Nanobody design against a RelE/StbE family toxin

The surface covered by the binder lay along two helical stretches and the neighboring strands of a type II toxin-antitoxin mRNA interferase, a RelE/StbE family toxin from Lactobacillaceae. The binder was a nanobody of 123 residues. Every structure and outcome described here was computed, and none was measured.

Target sequence: MKVFKTKQFDKNFQKYVRSDGDKEKFIQALLILTDGRKLPKNEYHDHQLLHQRNGVRDFHLASDLVVVYYRIIEDRIEFLDVGPHSKVFKKFRKF

Starting nanobody: QVQLVESGGGLAKPGGSLRLSCVATGTISNMVMAGWYRQAPGKDRELVAEIIGKILRFYADSVKGRFTISRDDAKNAVYLQMSDLKSEDTAVYYCNIFVIRRRGGKPKVGSYWGQGTRVTVSS

Residues were numbered sequentially along each chain, without an antibody numbering scheme. Each round mutated the incumbent, the best nanobody so far, and was judged against it. The first incumbent was the starting design, which could not be placed reliably on the target.

Round 1 combined Phe58Lys and Tyr59Ser in CDR2, and predicted affinity fell. Two aromatic side chains gave way to polar ones, but with neither design reliably docked, no contact could account for the drop.

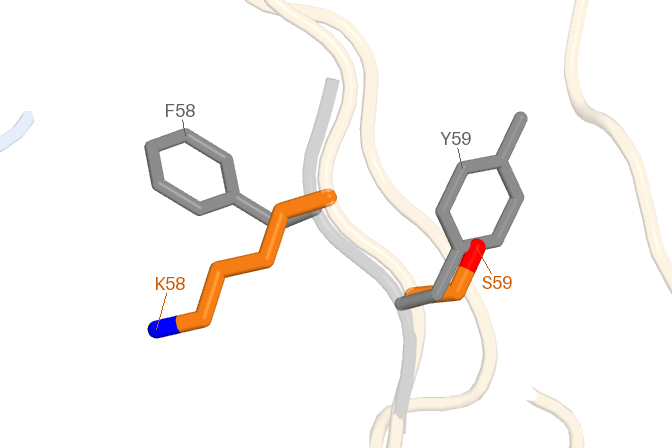
Phe58Lys and Tyr59Ser with the old binder laid onto the new pose, old side chains in gray and new in orange; target residues, blue in the close-ups, are too distant to be drawn here. These views use one predicted model apiece and draw its polar contacts as dashes; the text counts only contacts that most of the models share.

Round 2 made Leu56Val and Arg57Gly, also in CDR2, and was computed to be unfavorable. Both side chains shrank, and glycine may have loosened the loop, but the pose remained too uncertain to show a cause.

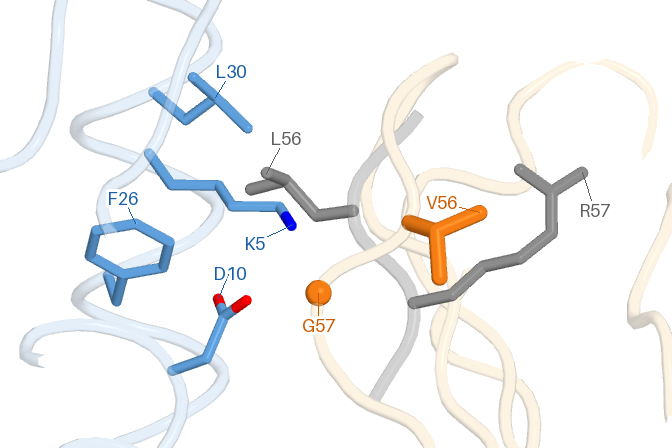
Leu56Val and Arg57Gly with target Lys5, Asp10, Phe26 and Leu30.

In round 3, Phe58Asn in CDR2 and Ser111Lys in CDR3 left predicted affinity about level. The nanobody still had no settled position, so this said little about either residue, and the starting design stayed.

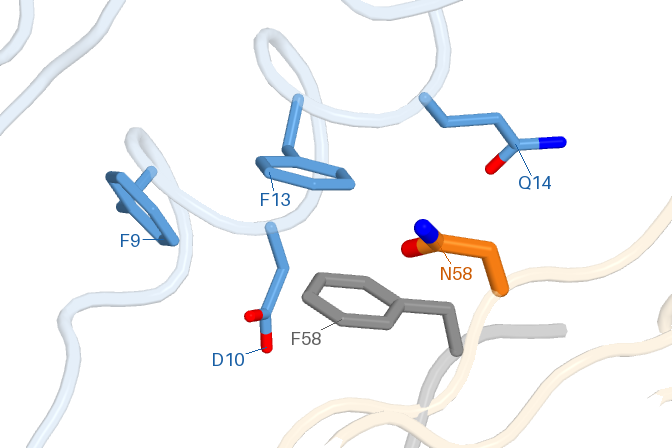
Phe58Asn with target Phe9, Asp10, Phe13 and Gln14.

Round 4 tested Arg57Thr alone and was computed to be neutral. Removing this positive charge from CDR2 did not resolve the pose, and the mutation was dropped.

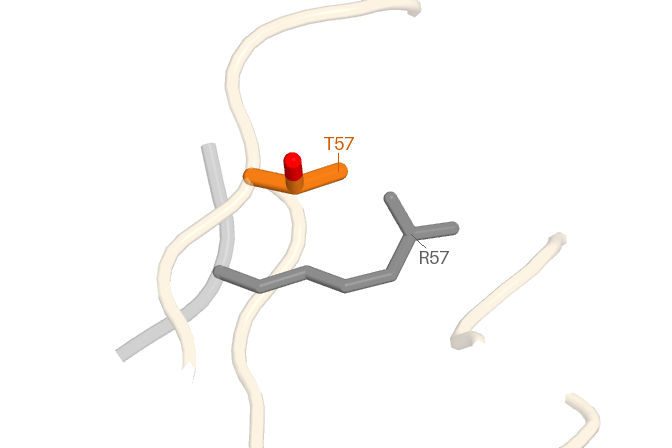
Arg57Thr, with no target residue close enough to draw.

Round 5 paired Ile55Phe in CDR2 with Pro107Gln in CDR3 and was predicted to boost binding. The nanobody now took a defined position, although neither new side chain touched the target consistently. An effect on loop shape was possible, since replacing proline frees the backbone, but the contacts did not explain the gain. Both mutations entered the incumbent.

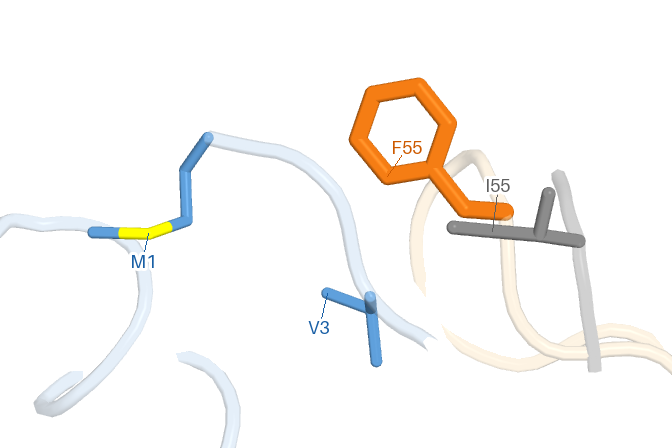
Ile55Phe with target Met1 and Val3.

With Ile52Val in round 6, predicted affinity hardly moved. In CDR2, Ile52 had rested against target Phe13, Phe26 and Leu30, and the shorter valine kept only Phe26. The binder's Met33 picked up Phe13, perhaps making up the difference. Isoleucine was retained.

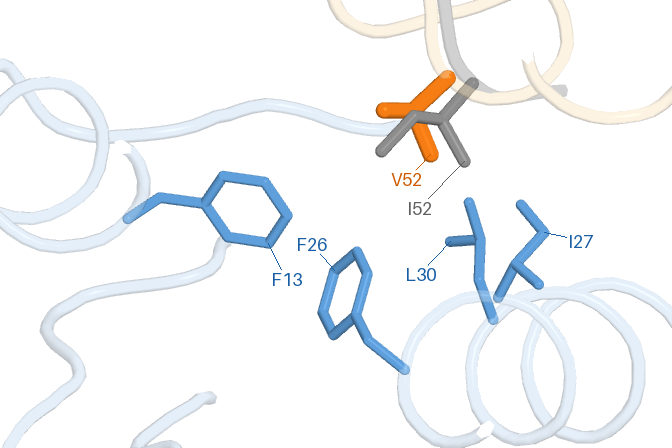
Ile52Val with target Phe13, Phe26, Ile27 and Leu30.

Round 7, Tyr59Phe, was computed to make no real difference. Either ring only grazed target Gln14, which suggested that the tyrosine hydroxyl contributed little. The incumbent stood.

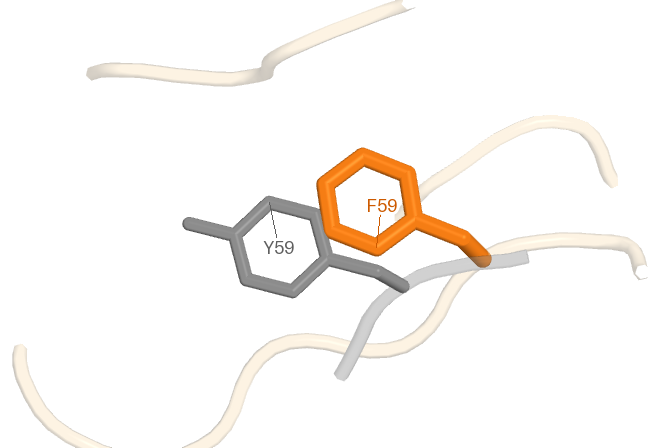
Tyr59Phe, with no target residue near enough to appear.

Round 8 introduced Phe55Leu and Phe58Leu, and predicted binding held roughly steady. Phe58 had lain against target Lys5, Phe9, Asp10 and Phe13, whereas leucine reached only Phe13, and the binder's Arg57 lost its backbone hydrogen bond to target Lys5. Meanwhile Leu55 gained contact with target Val3. That gain may have offset the losses, but the two effects could not be separated, and neither mutation was kept.

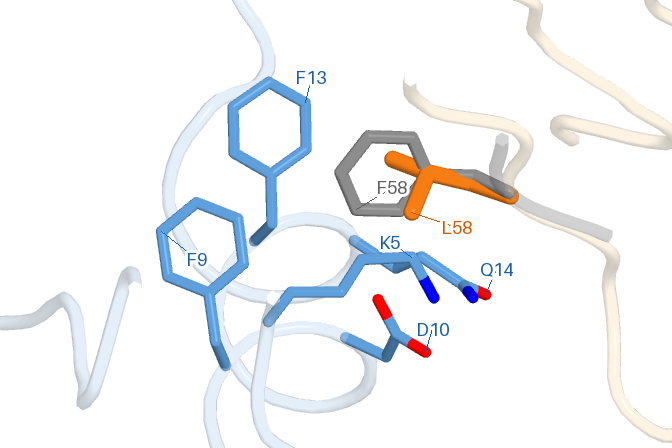
Phe58Leu with target Lys5, Phe9, Asp10, Phe13 and Gln14.

Leu56Lys and Phe58Pro, in round 9, were predicted to destabilize the complex. Leu56 had sat among target Val3, Lys5, Phe26 and Phe79, a largely nonpolar patch where another positive charge would probably be unwelcome. Proline removed the ring at position 58 and constrained the backbone. The variant could no longer be docked reliably, and either mutation could have been responsible.

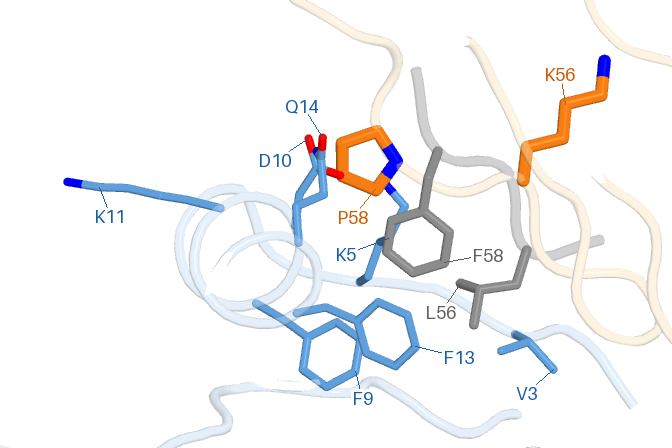
Phe58Pro and Leu56Lys, with the variant laid onto the earlier design's pose, beside target Val3, Lys5, Phe9, Asp10, Lys11, Phe13 and Gln14.

Round 10 brought Phe98Trp and Val109Ile into CDR3, and predicted affinity rose sharply. Phe98 had met target Glu24 and Ile27, and the larger tryptophan extended along the helix to Asp20 and Lys23 as well. A broad ring can cover the nonpolar stems of charged side chains while leaving their tips in water. Ile109 lay against target Glu24, as valine had.

Elsewhere, the binder's Ile52 gained target Ile27 and its Phe58 gained Gln14, while its Tyr37 lost a hydrogen bond to Lys23. The contacts pointed toward tryptophan as the larger contributor, but neither mutation was tested alone. Both were carried forward.

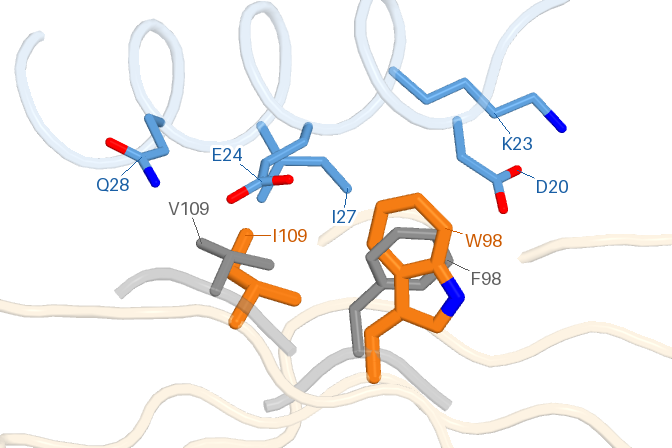
Phe98Trp and Val109Ile with target Asp20, Lys23, Glu24, Ile27 and Gln28.

Round 11, Phe58Arg, was computed to be strongly unfavorable. Of the target residues that phenylalanine had covered, arginine kept only Gln14. It formed a hydrogen bond to the backbone of target Val17, but brought its positive charge close to target Lys23. Other contacts disappeared too: binder Leu56 with target Phe79, the Arg57 backbone bond to target Lys5, and the salt bridge from framework Lys64 to target Asp10. The new hydrogen bond apparently could not repay the lost packing and likely repulsion.

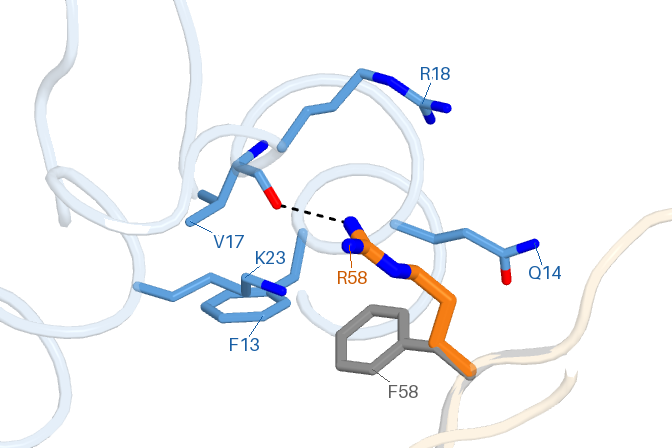
Phe58Arg with the old binder laid onto the new pose, beside target Phe13, Gln14, Val17, Arg18 and Lys23.

In round 12, Gly53Leu in CDR2 was predicted to stabilize the complex. Glycine had made no lasting contact, while leucine settled against target Leu30 and Leu31. The binder's Phe55 also reached target Thr34, though its Val32 lost Leu31. Covering exposed leucines with another nonpolar side chain was the likely benefit, and this variant became the incumbent.

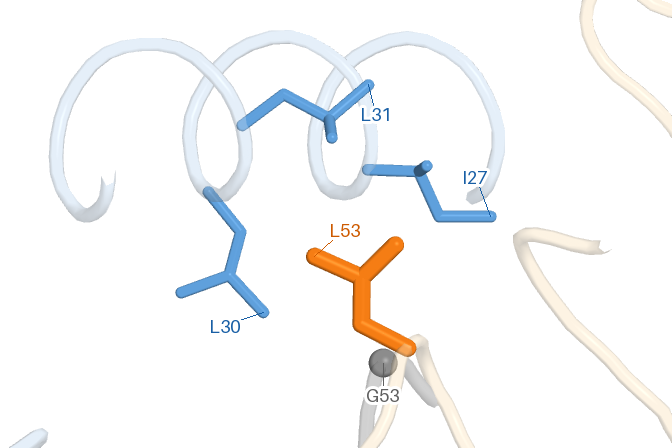
Gly53Leu with target Ile27, Leu30 and Leu31.

Phe58Asp followed in round 13, and predicted affinity fell steeply. Aspartate touched only target Gln14, giving up Lys5, Phe9, Asp10 and Phe13. A short, charged side chain seemed poorly suited to aromatic neighbors and a nearby acid. The rest of CDR2 rearranged: Ile52 lost target Phe26, Phe55 traded Thr34 for Lys5 and Leu30, and Leu56 traded Val3 for Phe13.

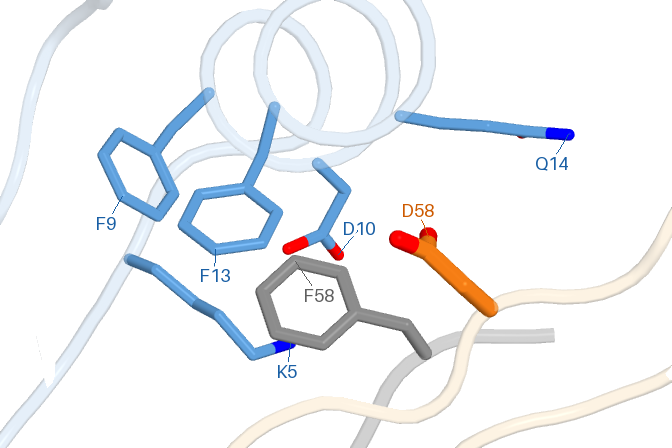
Phe58Asp with target Lys5, Phe9, Asp10, Phe13 and Gln14.

Round 14 combined Leu53Gln with Phe58Ile and was predicted to diminish binding greatly. Glutamine kept target Leu30 but lost Leu31, and isoleucine held only Phe13 and Gln14. The neighboring CDR2 contacts shifted just as they had with Asp58, hinting that the missing ring drove the rearrangement, although the polar residue at 53 may have added to the cost.

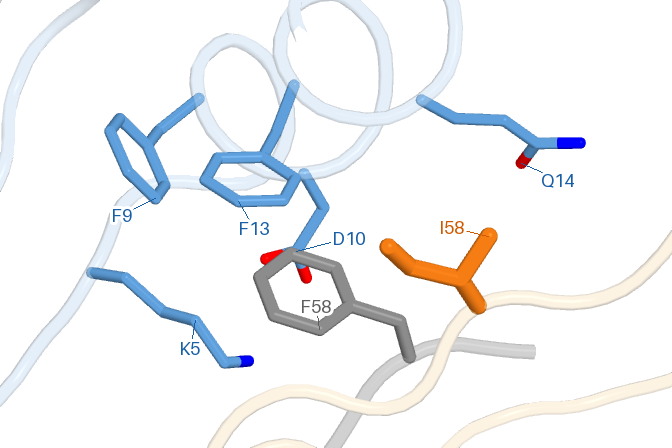
Phe58Ile with target Lys5, Phe9, Asp10, Phe13 and Gln14.

Round 15, with Phe55Glu and Tyr59Ser, was computed to be unfavorable. Phe55 had by now been resting on target Val3 and Thr34, whereas glutamate merely brushed Lys2, and the adjacent Leu56 lost target Val3 and Phe79. Ser59 preserved the backbone hydrogen bond that tyrosine had made to target Gln14. Position 55 was therefore the likelier source of the loss, though it was not isolated.

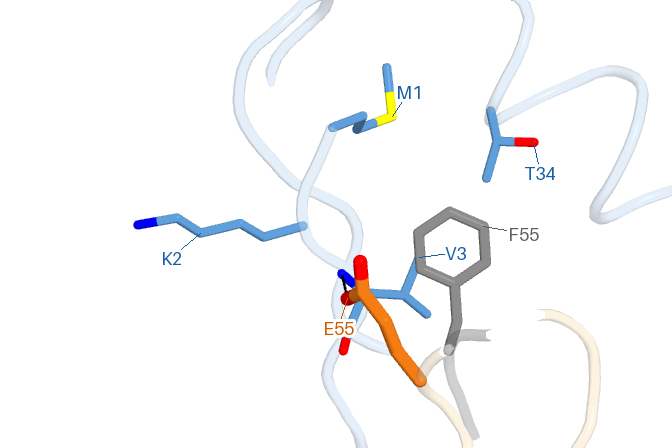
Phe55Glu with target Met1, Lys2, Val3 and Thr34.

Round 16 tried Phe58Asn alone, and the complex was predicted to be much less stable. Asparagine only skimmed target Asp10, Phe13 and Gln14. Binder Ile52 again lost target Phe26, Leu56 lost Val3, and Phe55 moved from Thr34 to Lys5, Leu30 and Phe79. Since asparagine is uncharged, the loss of the ring appeared costly in itself. The same mutation had been part of a neutral pair in round 3, probably because there was then no defined interface to disturb.

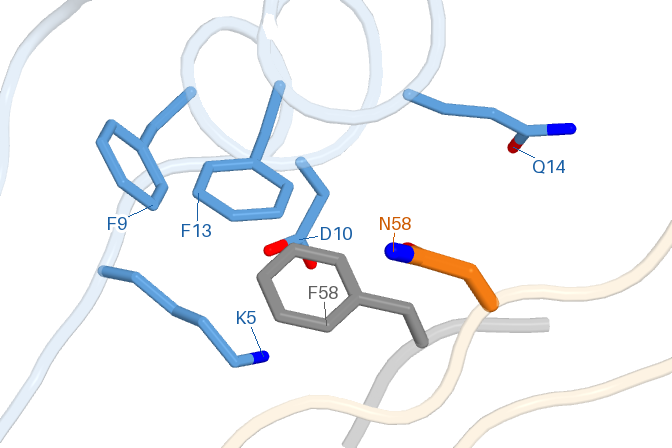
Phe58Asn with target Lys5, Phe9, Asp10, Phe13 and Gln14.

Tyr59Gln and Trp98Asn made up round 17, in which predicted affinity fell a long way. Gln59 maintained the backbone hydrogen bond to target Gln14, but Asn98 kept no consistent hold on Asp20, Lys23, Glu24 or Ile27. The missing tryptophan was the more plausible cause, with the caveat that both positions changed together.

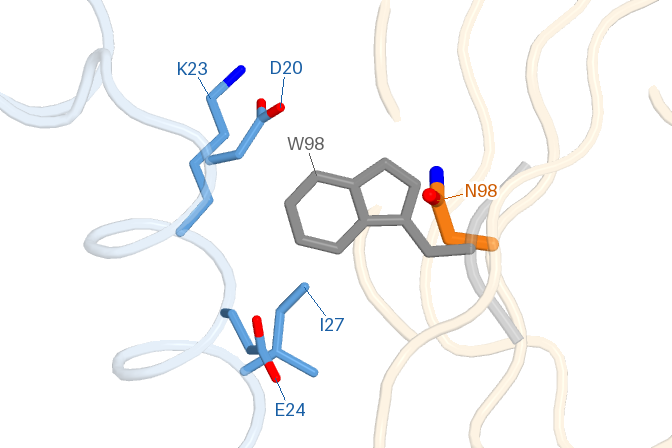
Trp98Asn with target Asp20, Lys23, Glu24 and Ile27.

Round 18 joined Phe55Tyr with Ile109Gly and was predicted to diminish binding. Tyrosine kept target Val3 and Thr34 and added Met1, while glycine replaced side-chain packing against target Glu24 with a backbone hydrogen bond. Binder Leu56 also gained target Leu30, and Gln107 formed a hydrogen bond to target Gln28. These additions did not explain the decline, which may have come from losing isoleucine's bulk or making CDR3 more flexible.

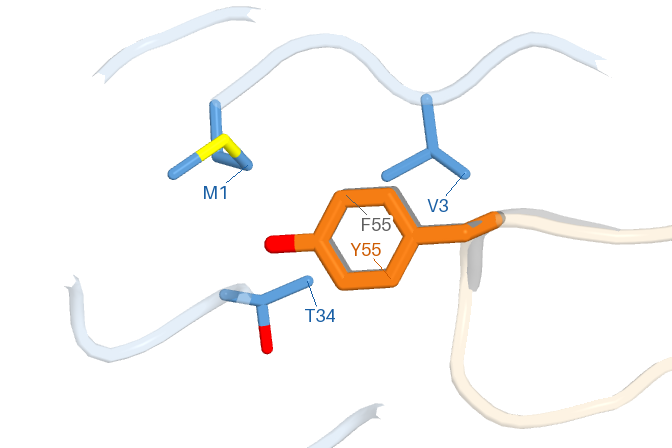
Phe55Tyr with target Met1, Val3 and Thr34.

The best design overall was the incumbent from round 12, carrying Gly53Leu, Ile55Phe, Phe98Trp, Pro107Gln and Val109Ile. Its predicted binding was far stronger than that of the start, and its interface was modelled with confidence.

Final nanobody: QVQLVESGGGLAKPGGSLRLSCVATGTISNMVMAGWYRQAPGKDRELVAEIILKFLRFYADSVKGRFTISRDDAKNAVYLQMSDLKSEDTAVYYCNIWVIRRRGGKQKIGSYWGQGTRVTVSS

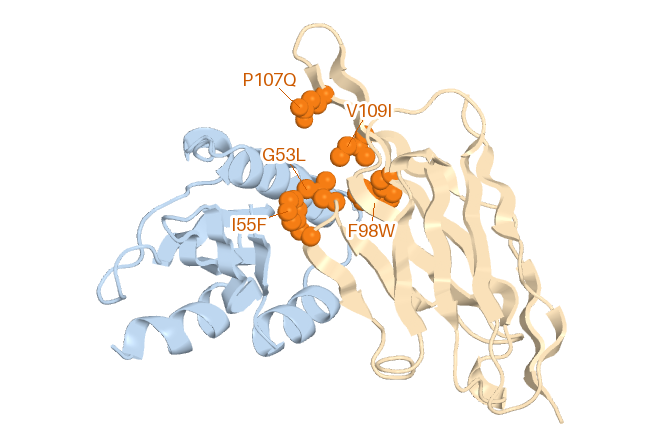
The whole final complex, with the target in pale blue, the binder in pale orange and side chains that differ from the start as orange spheres.

For this target, the predictions favored a largely nonpolar CDR2 supported by a broad aromatic residue in CDR3. The clearest preference was phenylalanine at binder position 58, spanning target Lys5, Phe9, Asp10, Phe13 and Gln14. Leucine at 53 suited target Leu30 and Leu31. Ile52 against target Phe13, Phe26 and Ile27, Phe55 against Val3 and Thr34, and Leu56 against Val3, Lys5, Phe26 and Phe79 completed that face. In CDR3, paired mutations supported tryptophan at 98 across target Asp20, Lys23, Glu24 and Ile27, with isoleucine at 109 beside Glu24.

Around this core, the model placed CDR1 residues Val32 and Met33 on target Ile27, and salt bridges from binder Glu50 to target Lys23 and from binder Lys64 to target Asp10, none of them tested by mutation. Positions 57 and 59 bonded to the target through their backbones, so their side chains looked less constrained. The predictions weighed most firmly against charged or small polar residues at 58. On the weaker evidence of paired mutations, they also disfavored polar replacements at 53 and 98, charges at 55 and 56, and glycine at 109. In these models, new hydrogen bonds did not make up for lost nonpolar packing.